# A minibinder against ketosteroid isomerase

The target was a ketosteroid isomerase from Actinomycetes: MIDFDPLASIQRFYDAENEFVRAEPSDRDISVMLKELDPDVVVHVPDSLPHGGTWRGHEGFEKLFDVVTERWQEFEVVYNDAKWHQIDDRRVLTEGRLRAVLRVNGLHVDMPVVSIFTFTSRGLSHLDHFYKDTAAIVFPAT

The starting design was a 63-residue minibinder: SNNMSRLETLQAAARILQDLAREARESGEPSEFGFTAEQFEALIASVQKLIAEQERLDREAAQ

Predicted starting complex, target first:
């Protein structure tokens, strides 16, 4: 894909994520998110979070969202694309808020998140998430 | 092509966040999406930790 719009891809990605997590388990379709991803994608989630780790490829991404739906009863990224910052033609810094409810203890989370999206011609190739104040989330079940 | 290194990417992100923190502090109000200057500064600290780690990794790879 030579003519690629990173901002549109990020919008589709977040919308697909929110739809996926809101859907009933039997209606969830990860393939909508996978369409935005380079086959060799790497996603970094801070190790301090319930879904923390380094998740690689489409298979790793599927496992990431298995963990997300297992550990969170609600999980939504609220965004405003007017607040996104193009670093260059392939890199965007996004601002958003995570609004979520932890399954194990019902902890409500509403915190700012900043993410760096990096693209190749095949789609999203690297995603780094930075969360404020992850300590409150880290130890509900360890 | 992807000619910006991972270190350069993190450094660019930190500069954007620093500008946003400055704007929030100068206005005295949170950004429309709810980030205070203090919250931007906490995020900058997280990115700066990764920058320091990436600098270490890059130095080790150059040995």
């Amino acid at each position: 894909m030579i003519d690629f719009d990173p901002l549109a891809s990020i919008q589709r990605f977040y919308d697909a994520e929110n739809e996926f997590v809101r859907a009933e388990p039997s209606d969830r379709d990860i393939s909508v998110m996978l369409k935005e991803l380079d086959p060799d994608v790497v996603v970094h989630v801070p190790d301090s979070l319930p879904h923390g780790g380094t998740w690689r490829g489409h298979e790793g991404f599927e496992k990431l969202f298995d963990v997300v739906t297992e550990r969170w009863q609600e999980f939504e990224v609220v965004y405003n694309d007017a607040k996104w910052h193009q670093i260059d033609d392939r890199r965007v810094l996004t601002e958003g808020r995570l609004r979520a409810v932890l399954r194990v203890n019902g902890l409500h989370v509403d915190m700012p998140v900043v993410s760096i999206f990096t693209f190749t011609s095949r789609g999203l190739s690297h995603l780094d998430h930075f969360y404020k104040d992850t300590a409150a989330i880290v130890f509900p079940a360890t | 092509s992807n000619n910006m290194s991972r270190l350069e990417t993190l450094q660019a992100a930190a500069r954007i966040l620093q500008d946003l923190a400055r704007e929030a502090r100068e206005s005295g109000e949170p950004s429309e999406f709810g980030f205070t200057a203090e919250q931007f500064e906490a995020l900058i600290a997280s990115v700066q930790k990764l920058i320091a780690e990436q600098e270490r990794l890059d130095r080790e790879a150059a040995q």

The site lay mostly on the target's strands, where nonpolar I87, L93, V114, I116 and F130 sat among charged residues such as R91, E95, D128 and K132. The binder's N-terminal loop and helix 1 covered the side around H85, I87 and R91. Its connecting loop lay near E95 and P112, and helix 2 rested against F130. All structures and binding effects here are computed estimates, which only experiments could confirm.

## Helix 1 and the N-terminus

In round 1, I to Q at position 16 lowered computed binding. In helix 1, I16 had packed against the target's H85 and I87. Q16 touched H85 and L93, and binder M4 lost its contact with I87. A polar amide was probably a poor substitute for a branched hydrocarbon on this largely nonpolar patch.

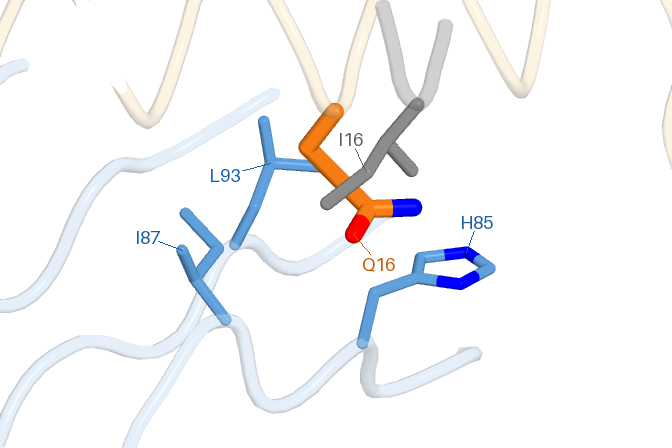
I to Q at position 16 near target H85, I87 and L93, with the old side chain gray, the new one orange and target residues blue. Each close-up shows one of several predicted models, with close polar atoms joined by dashes; a bond that most other predictions lack is treated as absent in the text.

Round 2 combined N to S at position 2 with T to E at position 9, and was predicted to be strongly deleterious. Binder N2 had only grazed the target, whereas T9 had packed against target R91 and hydrogen-bonded to it. The variant could not be placed on the target with confidence, so its contacts offered no explanation, and neither replacement could be singled out.

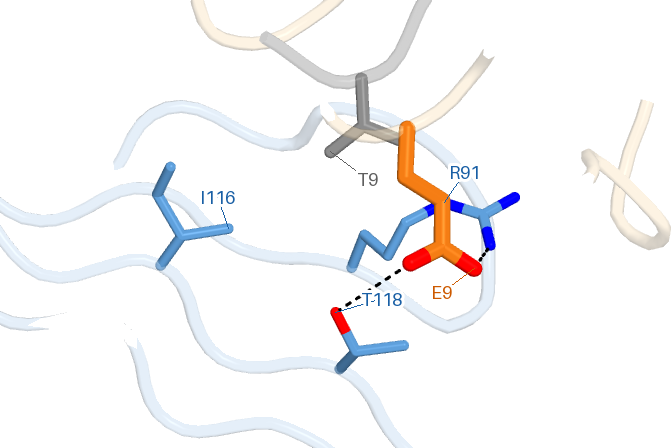
T to E at position 9, with target R91, I116 and T118.

## Helix 2

With Q to D at position 39 in round 3, computed binding went up. Q39 had rested against the target's K132, and D39 kept that contact while adding a salt bridge, the likely source of the gain. Nearby, binder S31 gained a hydrogen bond to target E95 and binder F35 reached V113, although F33 left V78. This became the best design so far.

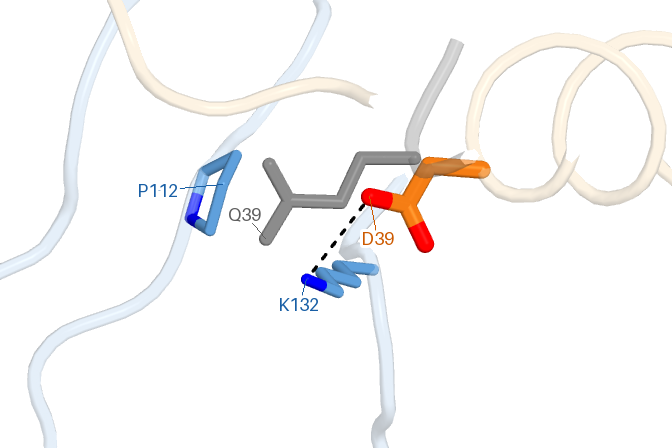
Q to D at position 39, with target P112 and K132.

Round 4 tried F to I at position 40, which was predicted to be neutral. The binder's F40 had only brushed target E95, and I40 made no lasting contact. The hydrogen bond from binder S31 to E95 also disappeared, suggesting that neither interaction mattered much. F40 stayed.

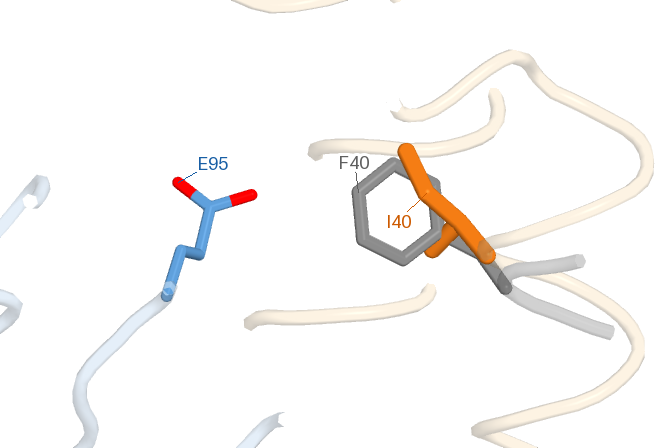
F to I at position 40, with target E95.

## The N-terminal and connecting loops

Round 5 paired N to D at position 3 with M to G at position 4, and computed binding hardly moved. Position 3 stayed clear of the target. G4 gave up the methionine's packing on target I87 and R91 and its backbone hydrogen bond to R91. Helix 1 may have compensated, since binder R6 gained a hydrogen bond to H126, A12 met I87 and I16 met L93. The pair was not kept.

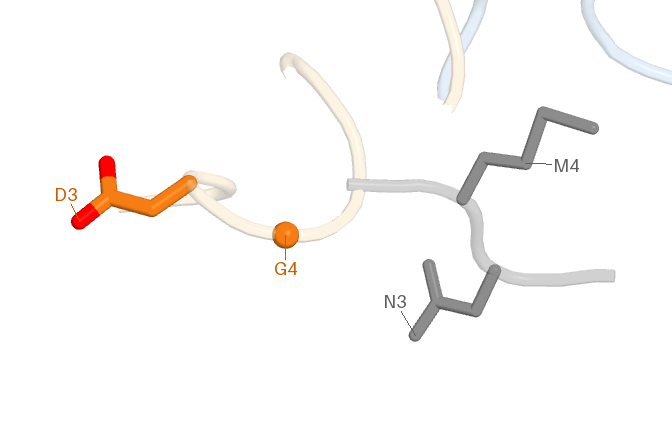
M to G at position 4 and N to D at position 3, with the old binder laid onto the new pose and no target residue close enough to draw.

The variant of round 6, F to Q at position 35, underperformed in silico. From the connecting loop, F35 had covered the target's P112, V113 and V114, while Q35 reached only P112. That nonpolar stretch appeared to suit a broad aromatic ring better than a flexible polar chain.

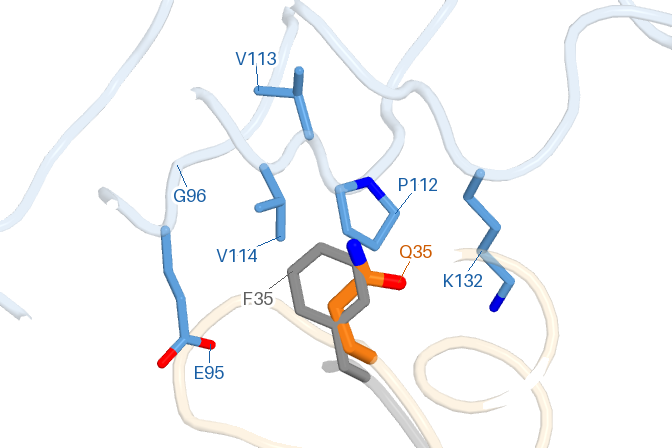
F to Q at position 35, with target E95, G96, P112, V113, V114 and K132.

In round 7, N to H at position 2 left computed binding about level. Binder N2 had packed against target D88, and H2 only skimmed D88 and R91, while binder L43 picked up Y131. These peripheral contacts seemed to count for little, and N2 remained.

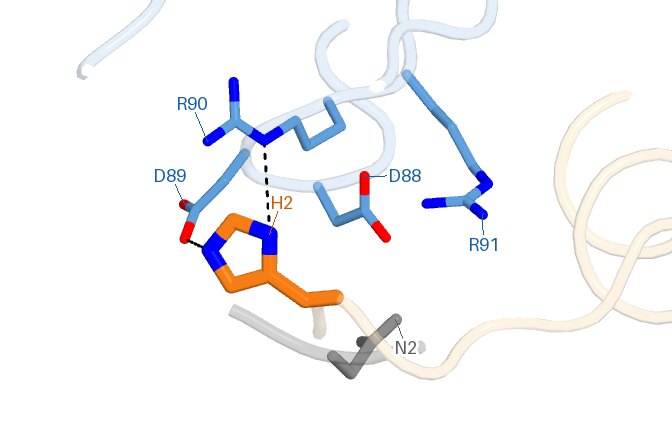
N to H at position 2, with target D88, D89, R90 and R91.

Round 8 brought E to K at position 23 and F to A at position 33, a pair predicted to be beneficial. Neither residue at position 23 held a contact with the target. F33 had lain against target D81, A82, E95, G96 and R97, whereas A33 touched K83 and E95 and kept the backbone hydrogen bond to R97. A small side chain may have sat more easily on this charged surface, but the charge reversal at position 23 could also have contributed. Both replacements were carried forward.

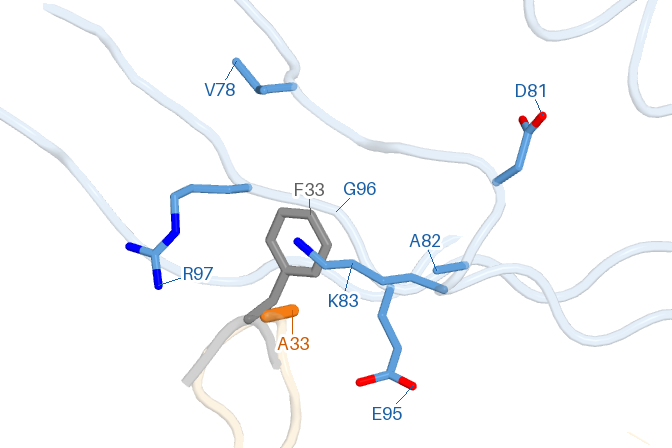
F to A at position 33, with target V78, D81, A82, K83, E95, G96 and R97.

## The helices and their flanking loops

L to M at position 43, in round 9, was predicted to be neutral. In helix 2, L43 had packed on the target's V114 and F130. The longer methionine also reached P112, V113 and K132, and binder F35 gained G96. Wider contact brought no advantage, perhaps because a flexible side chain costs more to hold in place, and L43 was retained.

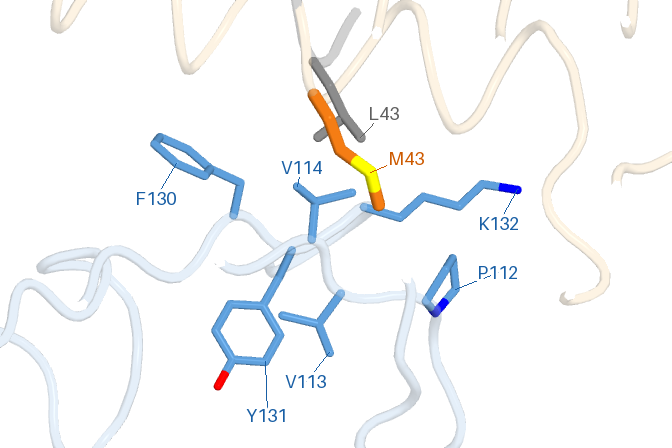
L to M at position 43, with target P112, V113, V114, F130, Y131 and K132.

In round 10, M to Y at position 4 with A to F at position 33 was inferior by the score to the best design so far. Y4 traded the methionine's I87 contact and backbone hydrogen bond to R91 for packing on target D88, R90 and R91 and a hydrogen bond to D89. The restored F33 touched K83 and E95, as alanine had, but lacked the backbone hydrogen bond to target R97. Either replacement could have been responsible.

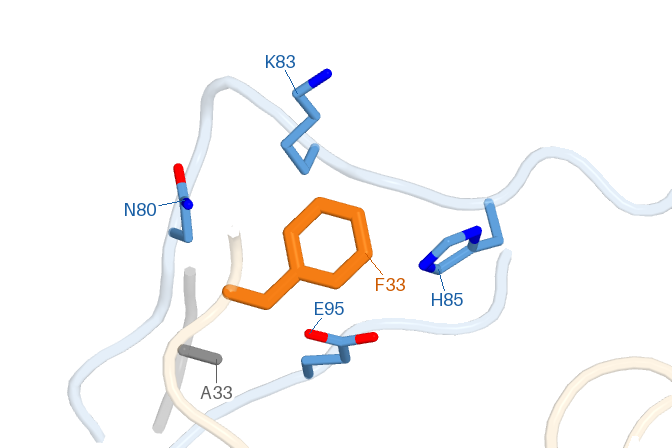
A to F at position 33, with the old binder laid onto the new pose, and target N80, K83, H85 and E95.

Round 11, E to Q at position 8, made no real difference to computed binding and was not adopted. Neither side chain at this helix 1 position engaged the target, which probably explained why the charge was dispensable.

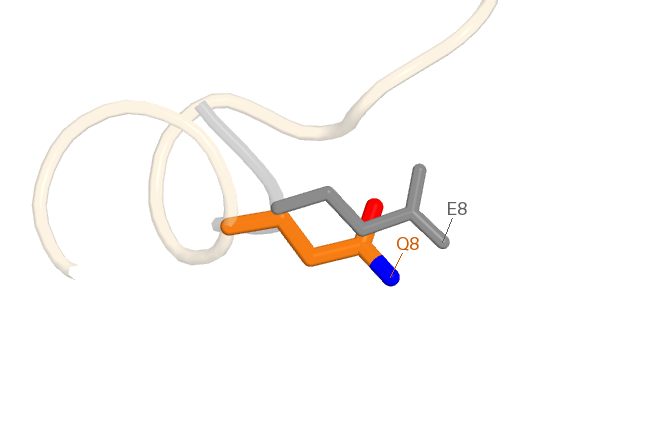
E to Q at position 8, with no target residue close enough to draw.

When round 12 combined N to S at position 2 with M to Y at position 4, computed binding went down sharply. Neither new residue held on to the target, so the binder lost N2's faint touch on R91 and M4's interactions with I87 and R91. That loss alone was an unlikely explanation, since the G4 variant had tolerated losing M4's contacts. S2 and Y4 had each appeared in an earlier unfavorable pair, but neither was tested alone.

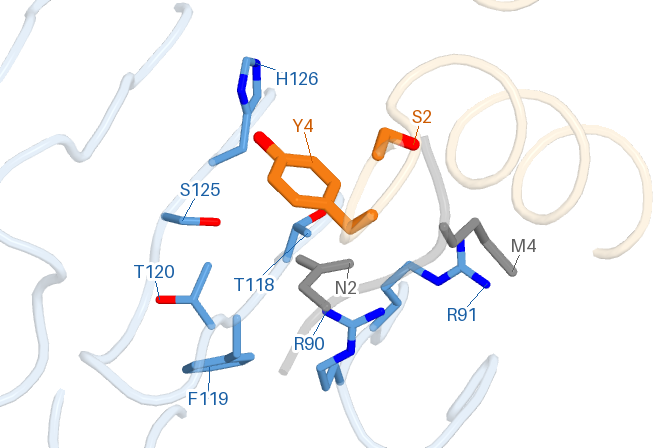
M to Y at position 4 and N to S at position 2, with target R90, R91, T118, F119, T120, S125 and H126.

For S to T at position 1 in round 13, the predicted effect was neutral. The binder's first residue made no persistent contact in either form, leaving the extra methyl group little to do. S1 stayed.

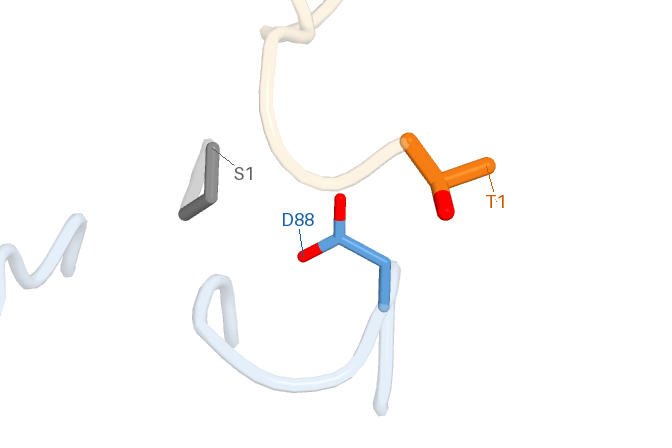
S to T at position 1, with the old binder laid onto the new pose, and target D88.

## Around target H85 and P112

In round 14, L to Q at position 20 outperformed the best design so far in silico. Both side chains packed against the target's H85 from helix 1. Elsewhere, binder F35 gained G96, D39 gained P112 and L43 gained Y131. An amide may have suited the polar surroundings of H85 and let the binder settle differently, although the contact at position 20 itself did not explain the gain. Q20 was carried forward.

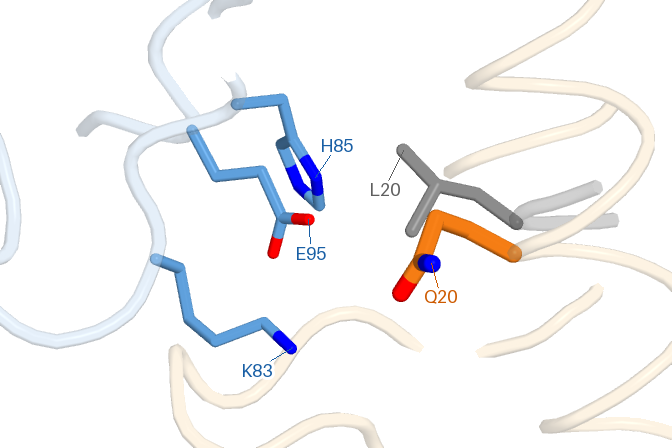
L to Q at position 20, with target K83, H85 and E95.

Round 15 made Q to L at position 20 and F to L at position 35, and computed binding fell. L20 still touched target H85, and binder I16 regained I87. L35, however, kept only P112, where the phenylalanine had also covered E95, G96 and V113. Both the smaller footprint and the loss of Q20 could have contributed.

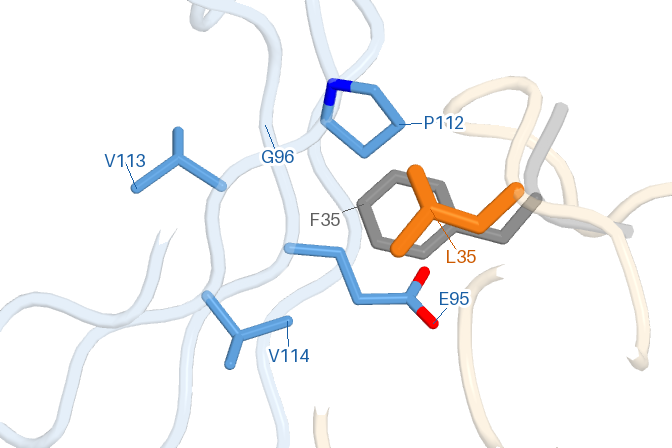
F to L at position 35, with target E95, G96, P112, V113 and V114.

Round 16 joined F to L at position 35 with L to M at position 43, which was predicted to be deleterious. L35 again touched only target P112. M43 added P112 and V113 to the leucine's contacts, binder I16 met I87, and binder E32 formed a salt bridge with target K83. Since M43 alone had been neutral in an earlier design, losing the ring at position 35 was the likelier cause.

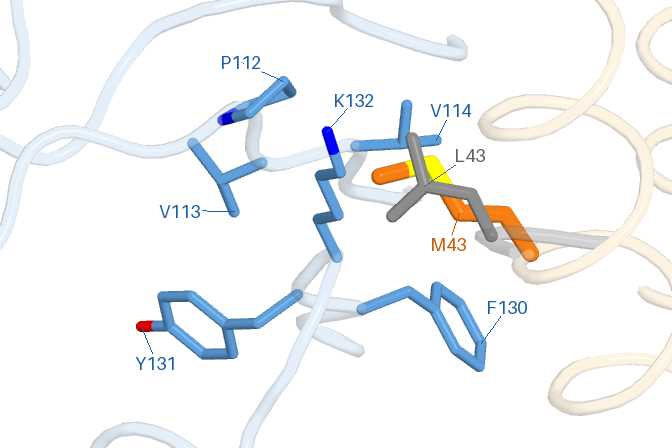
L to M at position 43, with target P112, V113, V114, F130, Y131 and K132.

## The resulting interface

The best design overall came from round 14 and carried Q20, K23, A33 and D39. Its computed binding was far above that of the starting design, and its interface was predicted with confidence.

Its sequence was: SNNMSRLETLQAAARILQDQARKARESGEPSEAGFTAEDFEALIASVQKLIAEQERLDREAAQ

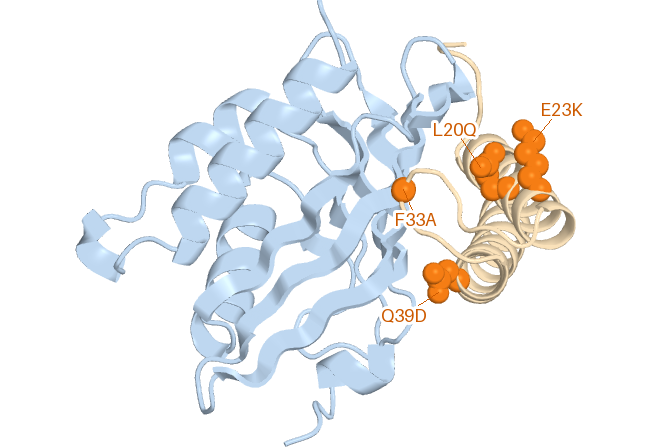
The final complex, with the target pale blue, the binder pale orange and side chains that differ from the start as orange spheres.

The predictions favored nonpolar side chains over the target's nonpolar strands. Binder position 35 did best with phenylalanine against P112 and V113, position 16 preferred isoleucine to glutamine, and position 43 accepted leucine or methionine over V114 and F130. Binder A13, L17, V47 and L50 extended this packing, and R6 paired with target D128, but none of these was varied.

At the polar margins, the predictions favored aspartate at position 39 opposite target K132 and glutamine at position 20 beside H85. Alanine at position 33 was favored too, though only in company with K23. The replacements to avoid, by these estimates, were glutamine at position 16 or 35, probably leucine at 35, and the pairings of S2 with E9 or Y4 and of Y4 with F33.